# Varying a minibinder against a Chloroflexota response regulator

A methionine sat in the middle of the binding site, on a helix of a response regulator transcription factor from a Chloroflexota bacterium. Around it lay a proline, two leucines and a phenylalanine, with acidic residues in the preceding loop and two arginines supplied by a later stretch of the chain.

Target sequence: MSATKVVIVEDEPLFRQMLRAQLSADPELEVIGEAENGEAAVELARTLKPEVMLMDIELGEGMTGIEAGYAIKAERPATGIVLLSNHKAKQFIVSSGGWSYLIKRNVRDIDTVLRAVKGAAWGLLVIDPTLTDSLRPRQGGALSRLEPGQLKVLELLAQGYSNQAIGRELVMEPTDVQRNLAHVYSKLDIDMRGEVDPRVAAVRTYLEQTSGL

The starting design was a 72-residue minibinder that faced this site with its first and third helices.

Starting sequence: MSEEKQYELLDKAKKLVDEFAAEGNFDEATIDRYMAEFKAYLDEQGVDPYTSEFVAFGFLAMLRAKQKAAQQ

A model of the two together, with the target as the first chain:
């Protein structure tokens, strides 16, 4: 089993070096490059063809991490993107093309970073738990149609949990998790046959239909 | 934190990792001692507790890498 190839894009040397050290400790990951700006990130993605870009949104002057993410995805749609942000504002998540989104100050929880990086290689979307903990369903919105258990399943989905992990967390059988997700998709009017992965669409709807922060 | 300060912290971390490797004792008690020394340094430098914890986890990963290399 080969390691997931990751490029780190971060202009702050302390943060960049410490992320590299922590990611390199995981035998399932291989950091194959580093960049300090968006333009360099796009070039490294082209030449090194990493499976995942772990990328700060704010990269100084020039191309942002979001702009770089779009440029990278335009050439290699399979490349996973994990964004780091100093901002808790949901509009960046919604405008980012449905990529994983972590709060930079919370990265001391390396398990969340590892989950996001590994998940992004497989097309999964992971949202920082502190964002999901701060959010509440908008009154009268689409999320009000969910049963409390369905909403909890959706919250864990947004944190990048697999169906099996959701089942363990909520003490539910895998078939019950699957059924709950099908109801969530139905109640949120998510097209199961659409171009966007229904898990990603559900997390986007969750972000749009919550308030807080 | 200025870029200059960030490099100062990184230089200290690297120096301690090099000393750890040169000492040649890779047991957990030695790792704990180097961790305590680096954390005390971060406190002395006024690094906020949140940043200190993140940086200390990175430093631990650097010590673990030397420990693993010594086992090969």
């Amino acid at each position: 089993m080969s390691a997931t190839k990751v490029v780190i894009v971060e202009d702050e040397p302390l943060f960049r070096q410490m992320l590299r050290a922590q990611l390199s400790a995981d035998p399932e990951l291989e950091v194959i490059g580093e960049a300090e700006n968006g333009e360099a990130a796009v070039e490294l993605a082209r030449t090194l063809k990493p499976e995942v870009m772990l990328m700060d949104i704010e990269l100084g002057e020039g191309m942002t991490g979001i702009e770089a993410g779009y440029a990278i995805k335009a050439e290699r749609p399979a490349t996973g993107i994990v964004l780091l942000s100093n901002h808790k504002a949901k509009q960046f998540i919604v405008s980012s093309g449905g990529w994983s989104y972590l709060i930079k100050r919370n990265v001391r929880d390396i398990d969340t970073v590892l989950r996001a990086v590994k998940g992004a290689a497989w097309g999964l979307l992971v949202i920082d738990p502190t964002l999901t903990d701060s959010l509440r369903p908008r009154q009268g919105g689409a999320l009000s149609r969910l049963e409390p258990g369905q909403l909890k399943v959706l919250e864990l989905l947004a944190q990048g949990y697999s169906n099996q992990a959701i089942g363990r967390e909520l003490v539910m059988e895998p078939t019950d998790v699957q059924r709950n997700l099908a109801h969530v998709y139905s109640k949120l009017d998510i097209d199961m046959r659409g171009e966007v992965d229904p898990r990603v669409a559900a997390v986007r709807t969750y972000l749009e239909q919550t308030s807080g922060l | 934190m200025s870029e200059e300060k960030q490099y100062e912290l990184l230089d200290k971390a690297k120096k301690l990792v090099d000393e750890f490797a040169a000492e040649g004792n890779f047991d957990e008690a030695t790792i704990d001692r180097y961790m305590a020394e680096f954390k005390a340094y971060l406190d002395e430098q006024g690094v906020d507790p949140y940043t200190s914890e993140f940086v200390a986890f990175g430093f631990l990963a650097m010590l673990r890498a030397k420990q693993k290399a010594a086992q090969q």

All structures and binding changes described here were computed, and none was measured. Each round made one or two replacements in the running best, the highest-ranked binder up to that point.

## Round 1: Leu9 to Ile and Tyr50 to Asp

The predicted effect of Leu9 to Ile and Tyr50 to Asp on binding was positive. On the binder's first helix, Ile9 lay against target Leu14, as the leucine had. On the third helix, Tyr50 had hydrogen-bonded to the backbone of target Arg105, Asn106 and Val107 and rested against Arg105 and Arg108, whereas Asp50 made no lasting contact.

The contacts did not explain the gain, and neither replacement could be credited alone. Both entered the running best.

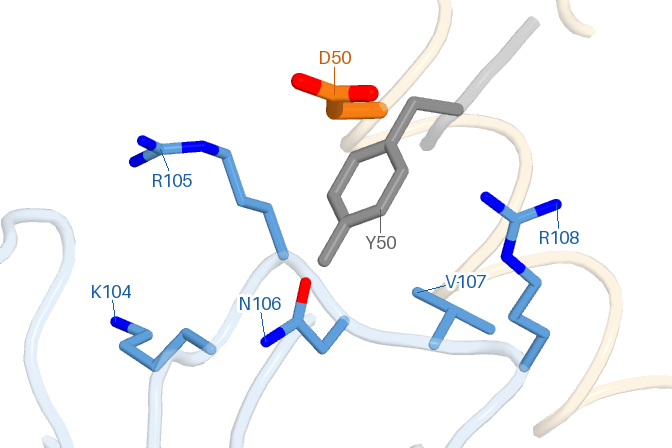
Tyr50 to Asp beside target residues Lys104 through Arg108, with the old side chain in gray, the new one in orange and the target's residues in blue. These views use one predicted model apiece and draw its polar contacts as dashes; only those that persist from model to model count as bonds in the text.

## Round 2: Phe54 to Asp and Val55 to Ala

Phe54 to Asp with Val55 to Ala was predicted to make a far looser binder than the running best. From the third helix, Phe54 had nestled among target Phe15, Met18, Leu19 and Val107, while Val55 covered target Leu14 and Met18. The variant could not be placed reliably on the target. A charge facing that hydrophobic patch was probably costly, and alanine offered less nonpolar surface than valine. Neither replacement was kept.

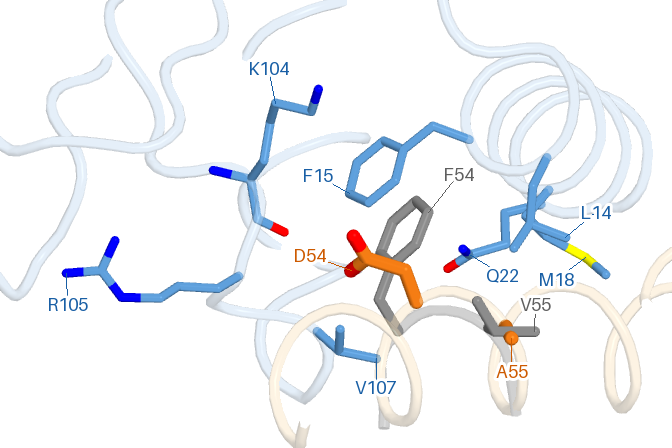
Phe54 to Asp and Val55 to Ala, overlaid on the earlier pose near target Leu14, Phe15, Met18 and Val107.

## Round 3: Glu53 to Val and Gly58 to Leu

Owing to Glu53 to Val and Gly58 to Leu, the modelled complex weakened greatly. Both third-helix positions had made only glancing contact, Glu53 with target Arg108 and Gly58 with target Met18, Ala21 and Gln22. No dependable binding arrangement emerged for the variant. Glycine may have let the helix approach too closely to leave room for leucine, although the valine could also have contributed. The pair was dropped.

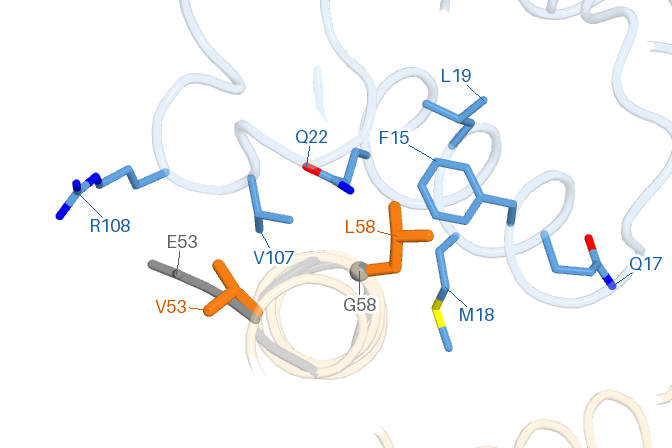
Gly58 to Leu and Glu53 to Val, overlaid on the earlier pose near target Met18, Gln22 and Arg108.

## Round 4: Glu3 to Lys and Asp50 to Tyr

Against the target, Glu3 to Lys and Asp50 to Tyr made for a better predicted binder. Lys3, on the first helix, leaned on target Pro13 just as the glutamate had. Where Asp50 had found no steady partner, the restored Tyr50 hydrogen-bonded to target Arg105 and lay against both Arg105 and Arg108.

Those regained contacts may have helped, and lysine may have suited the target's nearby Asp11 and Glu12, but the effects were not separated. The new running best carried Lys3, Ile9 and the original Tyr50.

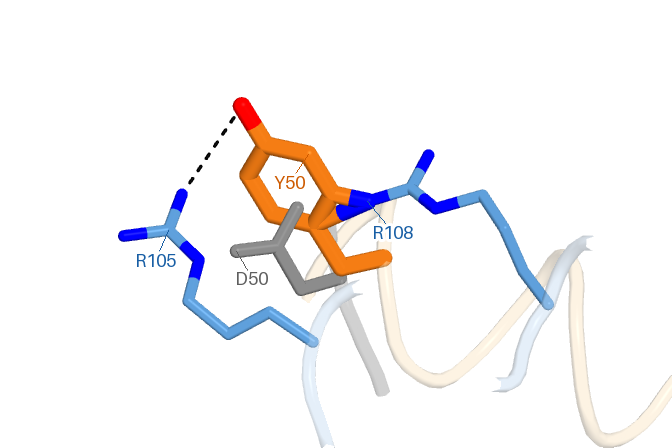
Asp50 to Tyr beside target Arg105 and Arg108.

## Round 5: Leu10 to Ile and Phe54 to Asn

The change was Leu10 to Ile with Phe54 to Asn, and the binder's computed hold became much looser. On the first helix, Ile10 preserved the leucine's contacts with target Pro13, Leu14 and Gln17. Asn54 formed a hydrogen bond to the backbone of target Arg108 but gave up the ring's hydrophobic contacts, and binder Met62 also lost touch with target Met18. That lost packing seemed the likelier cause. The running best stood.

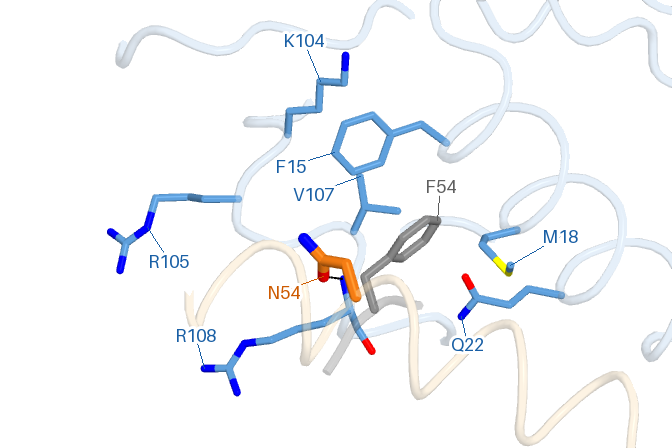
Phe54 to Asn among target Phe15, Met18, Val107 and Arg108.

## Round 6: Leu10 to Phe

The effect of Leu10 to Phe on predicted binding was negative. Both side chains touched target Leu14 and Gln17, but the phenylalanine reached Met18 and left Pro13. A branched leucine apparently fitted the start of the target helix better than a larger, flat ring, even though both were hydrophobic. Leu10 stayed.

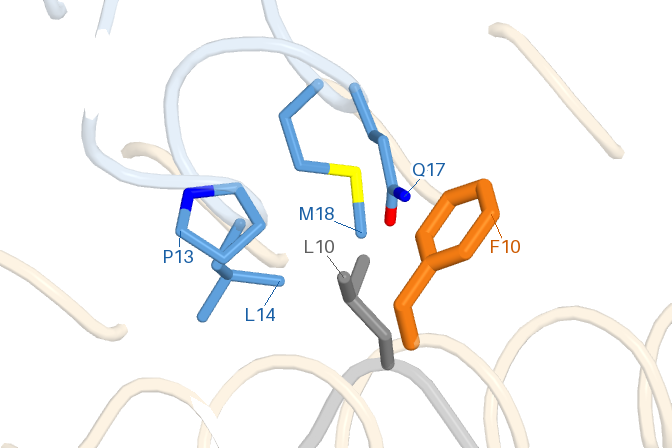
Leu10 to Phe beside target Pro13, Leu14, Gln17 and Met18.

## Round 7: Glu53 to Lys

Glu53 to Lys was expected to make the binder neither tighter nor looser than the running best. In that design, Glu53 lay along target Arg108 and formed a salt bridge with it. Lys53 instead put a positive charge near the arginine. Tolerance of this reversal suggested that the salt bridge contributed little, as is common for charge pairs exposed to water. The lysine was not carried forward.

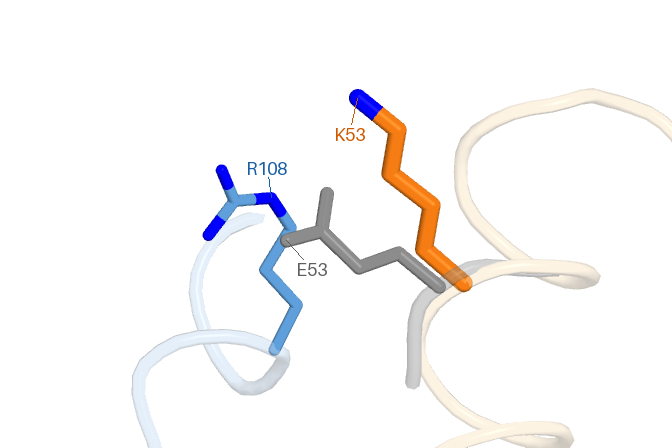
Glu53 to Lys beside target Arg108.

## Round 8: Phe54 to Trp and Gly58 to Asn

With Phe54 to Trp and Gly58 to Asn, the predicted complex weakened sharply. Phe54 had occupied the hydrophobic patch, and Gly58, a helical turn away, had skimmed target Met18, Ala21 and Gln22. The variant's position on the target was too uncertain to assign contacts. Enlarging both residues on one helix face plausibly crowded the interface, and both replacements were discarded.

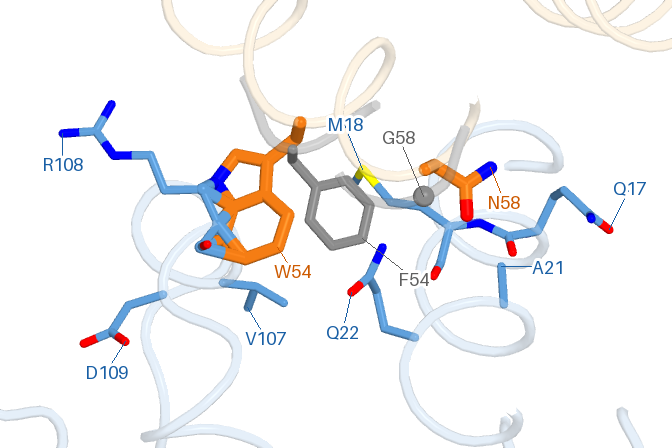
Phe54 to Trp and Gly58 to Asn near target Met18, Ala21, Gln22 and Val107.

## Round 9: Lys3 to Asn and Phe54 to Ser

Lys3 to Asn and Phe54 to Ser made for a far worse binder in the prediction. Lys3 had rested on target Pro13, and Phe54 on target Phe15, Met18, Leu19, Val107 and Arg108. No trustworthy pose was found afterwards. A small, polar serine probably could not cover the surface that the ring had buried, though the share due to Asn3 was unknown. Neither was retained.

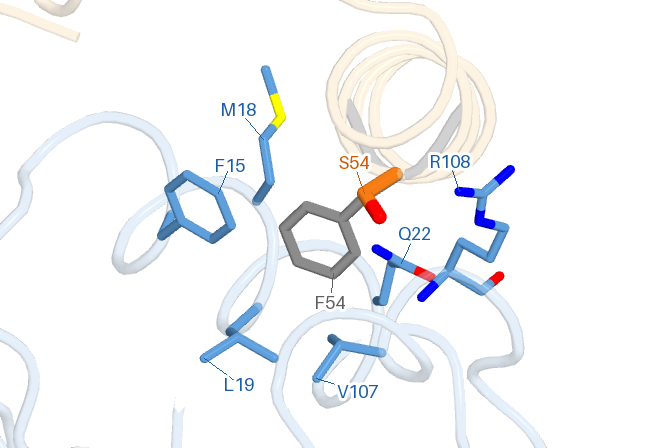
Phe54 to Ser, overlaid on the earlier pose among target Phe15, Met18, Leu19 and Val107.

## Round 10: Asp48 to Ser and Glu53 to Gln

The replacements were Asp48 to Ser and Glu53 to Gln, and the modelled hold stayed about the same. Position 48, in a binder loop, had no persistent target contact with either side chain. Gln53 still lay against target Arg108 without the salt bridge, again suggesting that the charge pair was dispensable. The running best was unchanged.

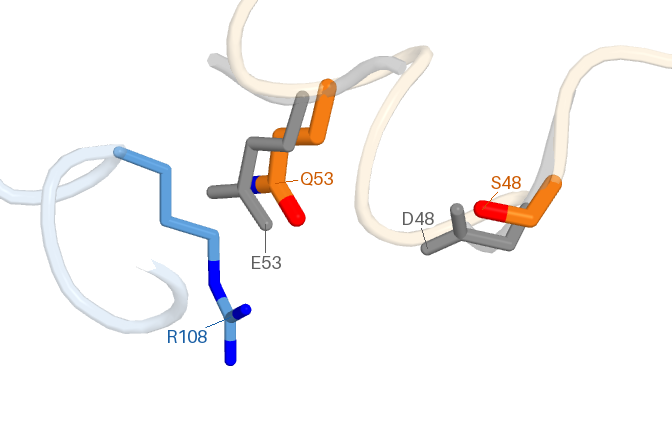
Glu53 to Gln and Asp48 to Ser, shown with target Arg108.

## Round 11: Lys3 to Asn and Phe54 to Trp

The computed effect of Lys3 to Asn and Phe54 to Trp on binding was strongly negative. Where Lys3 had pressed against target Pro13, Asn3 only grazed Asp11, Glu12 and Pro13. Trp54 still met target Phe15, Met18, Leu19 and Val107, but no longer Arg108. The larger ring may have fitted the patch less well despite reaching it, or the lighter contact at position 3 may have mattered. The pair was set aside.

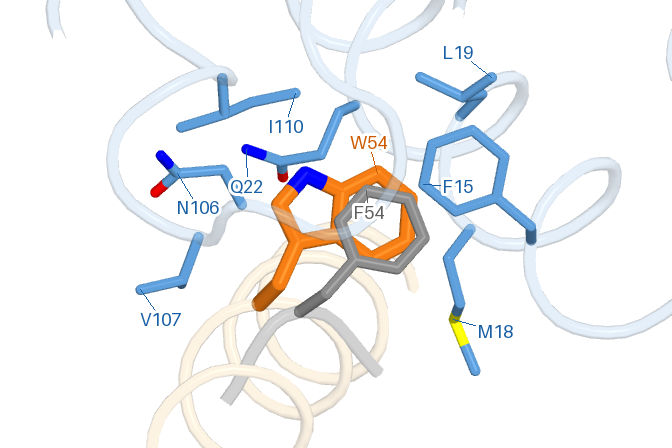
Phe54 to Trp among target Phe15, Met18, Leu19 and Val107.

## Round 12: Gln6 to Glu and Glu53 to Leu

Gln6 to Glu with Glu53 to Leu was predicted to leave the binder much looser than the running best. Gln6, on the first helix, had lain against target Pro13 and Leu14 and hydrogen-bonded to both Glu12 and the Leu14 backbone. Glu6 kept the packing and the backbone bond, but exchanged the bond to Glu12 for a close approach of negative charges.

Leu53 touched target Arg108 without a salt bridge. Since losing that bridge had been tolerated before, repulsion at position 6 was the more plausible cause. Neither replacement was kept.

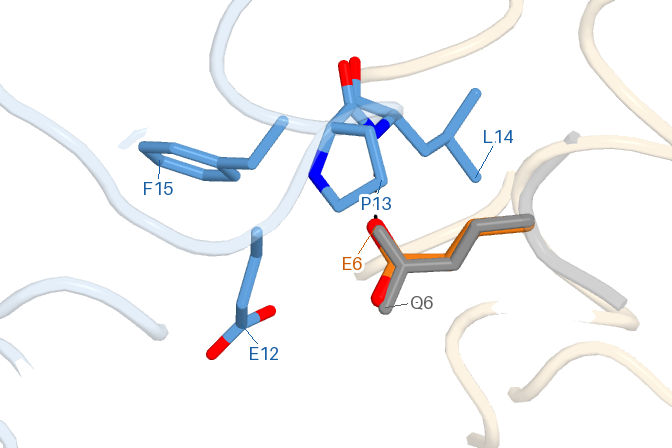
Gln6 to Glu beside target Glu12, Pro13, Leu14 and Phe15.

## Round 13: Gln6 to Lys

Owing to Gln6 to Lys alone, the modelled complex weakened severely. A positive charge might have seemed a match for target Glu12, yet the variant had no reliable placement. Glutamine's amide can donate a hydrogen bond to a carboxylate while accepting one from a backbone NH. Lysine's side chain can only donate, so it probably could not serve both target Glu12 and Leu14. Gln6 remained.

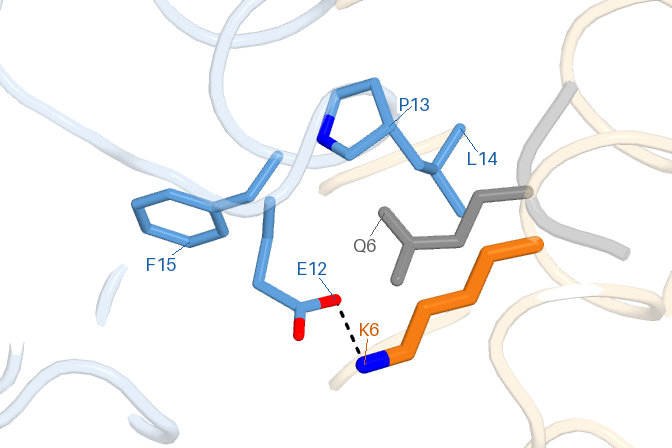
Gln6 to Lys near target Glu12, Pro13, Leu14 and Phe15.

## Round 14: Met1 to Asn

Against the target, Met1 to Asn made for essentially unchanged predicted binding. Met1, in the loop at the binder's start, had touched target Leu14, while Asn1 held no steady contact. The loss may have been cheap because binder Gln6, Ile9, Leu10 and Val55 also surrounded that leucine. The running best kept Met1.

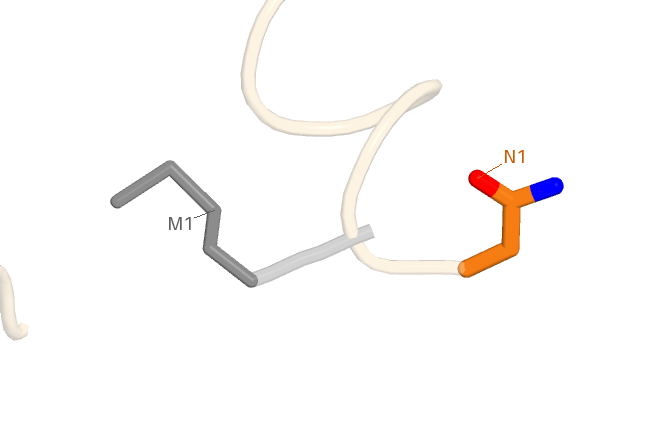
Met1 to Asn, with the old binder overlaid on the new pose and no target residue near enough to draw.

## Round 15: Gln6 to Tyr and Thr51 to Trp

The change was Gln6 to Tyr with Thr51 to Trp, and the expected hold on the target was far looser. Gln6 had bridged target Glu12 and Leu14, and Thr51, on the third helix, had sat against target Phe15. The variant could not be positioned with confidence. Either aromatic ring may have been too bulky, and tyrosine was unlikely to reproduce the amide's hydrogen bonds. Both were rejected.

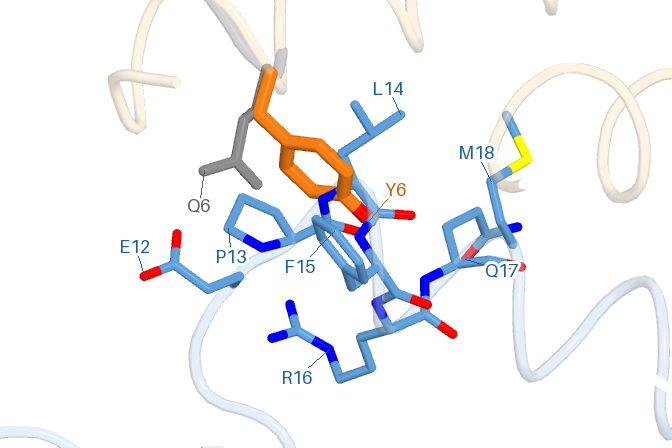
Gln6 to Tyr, overlaid on the earlier pose beside target residues Glu12 through Met18.

## Round 16: Gln6 to Trp

The predicted effect of Gln6 to Trp on binding was heavily negative. The glutamine's hydrogen-bonded fit against target Glu12, Pro13 and Leu14 gave way to an uncertain pose. Taken with the other variants at position 6, this suggested a need for a slim, neutral side chain able to both donate and accept hydrogen bonds. The tryptophan was dropped.

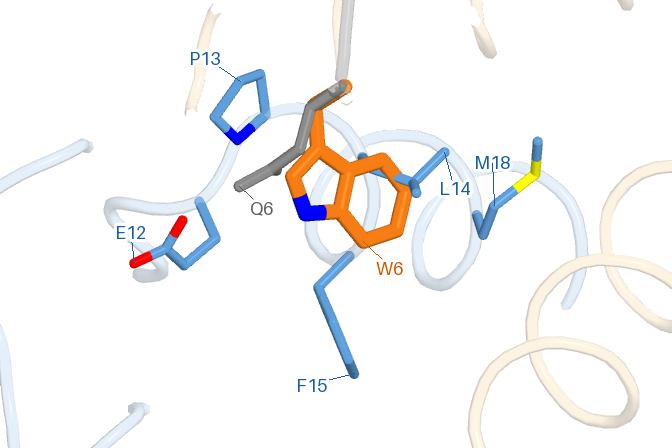
Gln6 to Trp, overlaid on the earlier pose near target Glu12, Pro13, Leu14 and Phe15.

## Round 17: Phe57 to Asn

Phe57 to Asn was predicted to make a tighter binder than the running best. At this third-helix position, old and new side chains alike only brushed target Gln22 and Arg108, so the contacts did not account for the gain. A small polar residue may simply have suited that polar edge better than a large ring. Asn57 was carried forward.

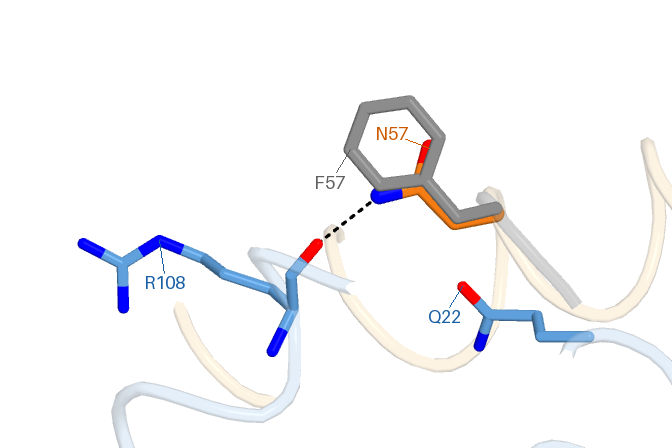
Phe57 to Asn beside target Gln22 and Arg108.

## The best design and what the target favored

The best design overall came from round 17 and ranked far above the start in predicted binding, with a confidently modelled interface. It carried Glu3 to Lys, Leu9 to Ile and Phe57 to Asn, of which only the last was tested alone.

Final sequence: MSKEKQYEILDKAKKLVDEFAAEGNFDEATIDRYMAEFKAYLDEQGVDPYTSEFVANGFLAMLRAKQKAAQQ

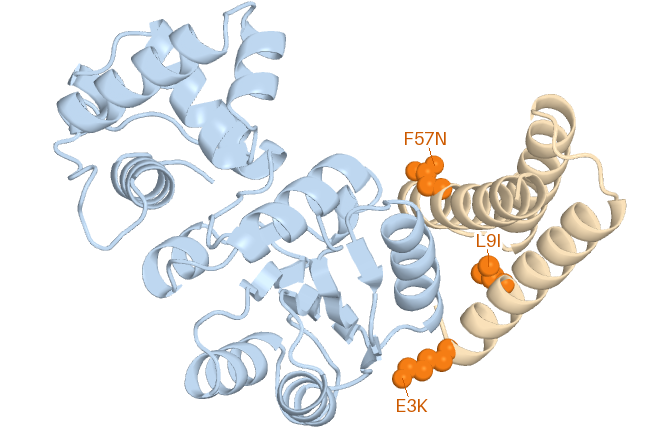
The whole final complex, with the target in pale blue, the binder in pale orange and the side chains that differ from the start as orange spheres.

The predictions favored a binder anchored at positions 54 and 6. Position 54 suited a phenylalanine set among target Phe15, Met18, Leu19 and Val107, and position 6 a glutamine bonded to target Glu12 and the Leu14 backbone. Nonpolar packing surrounded these anchors: binder Ile9, Leu10 and Val55 met target Leu14, binder Val55 and Met62 met target Met18, and binder Ala61 met target Ala21 and Gln22. Binder Lys3 and Tyr7 covered target Pro13, while binder Tyr50 lay against the two target arginines. At the margins, asparagine was preferred to phenylalanine at position 57, and binder Met1 and the charge at position 53 appeared to matter little.

The predictions argued against charged or aromatic residues at position 6 and against phenylalanine at position 10. Every variant with a polar, charged or larger residue at position 54, or with a side chain added at Gly58, also fared far worse, although those replacements always came paired with another.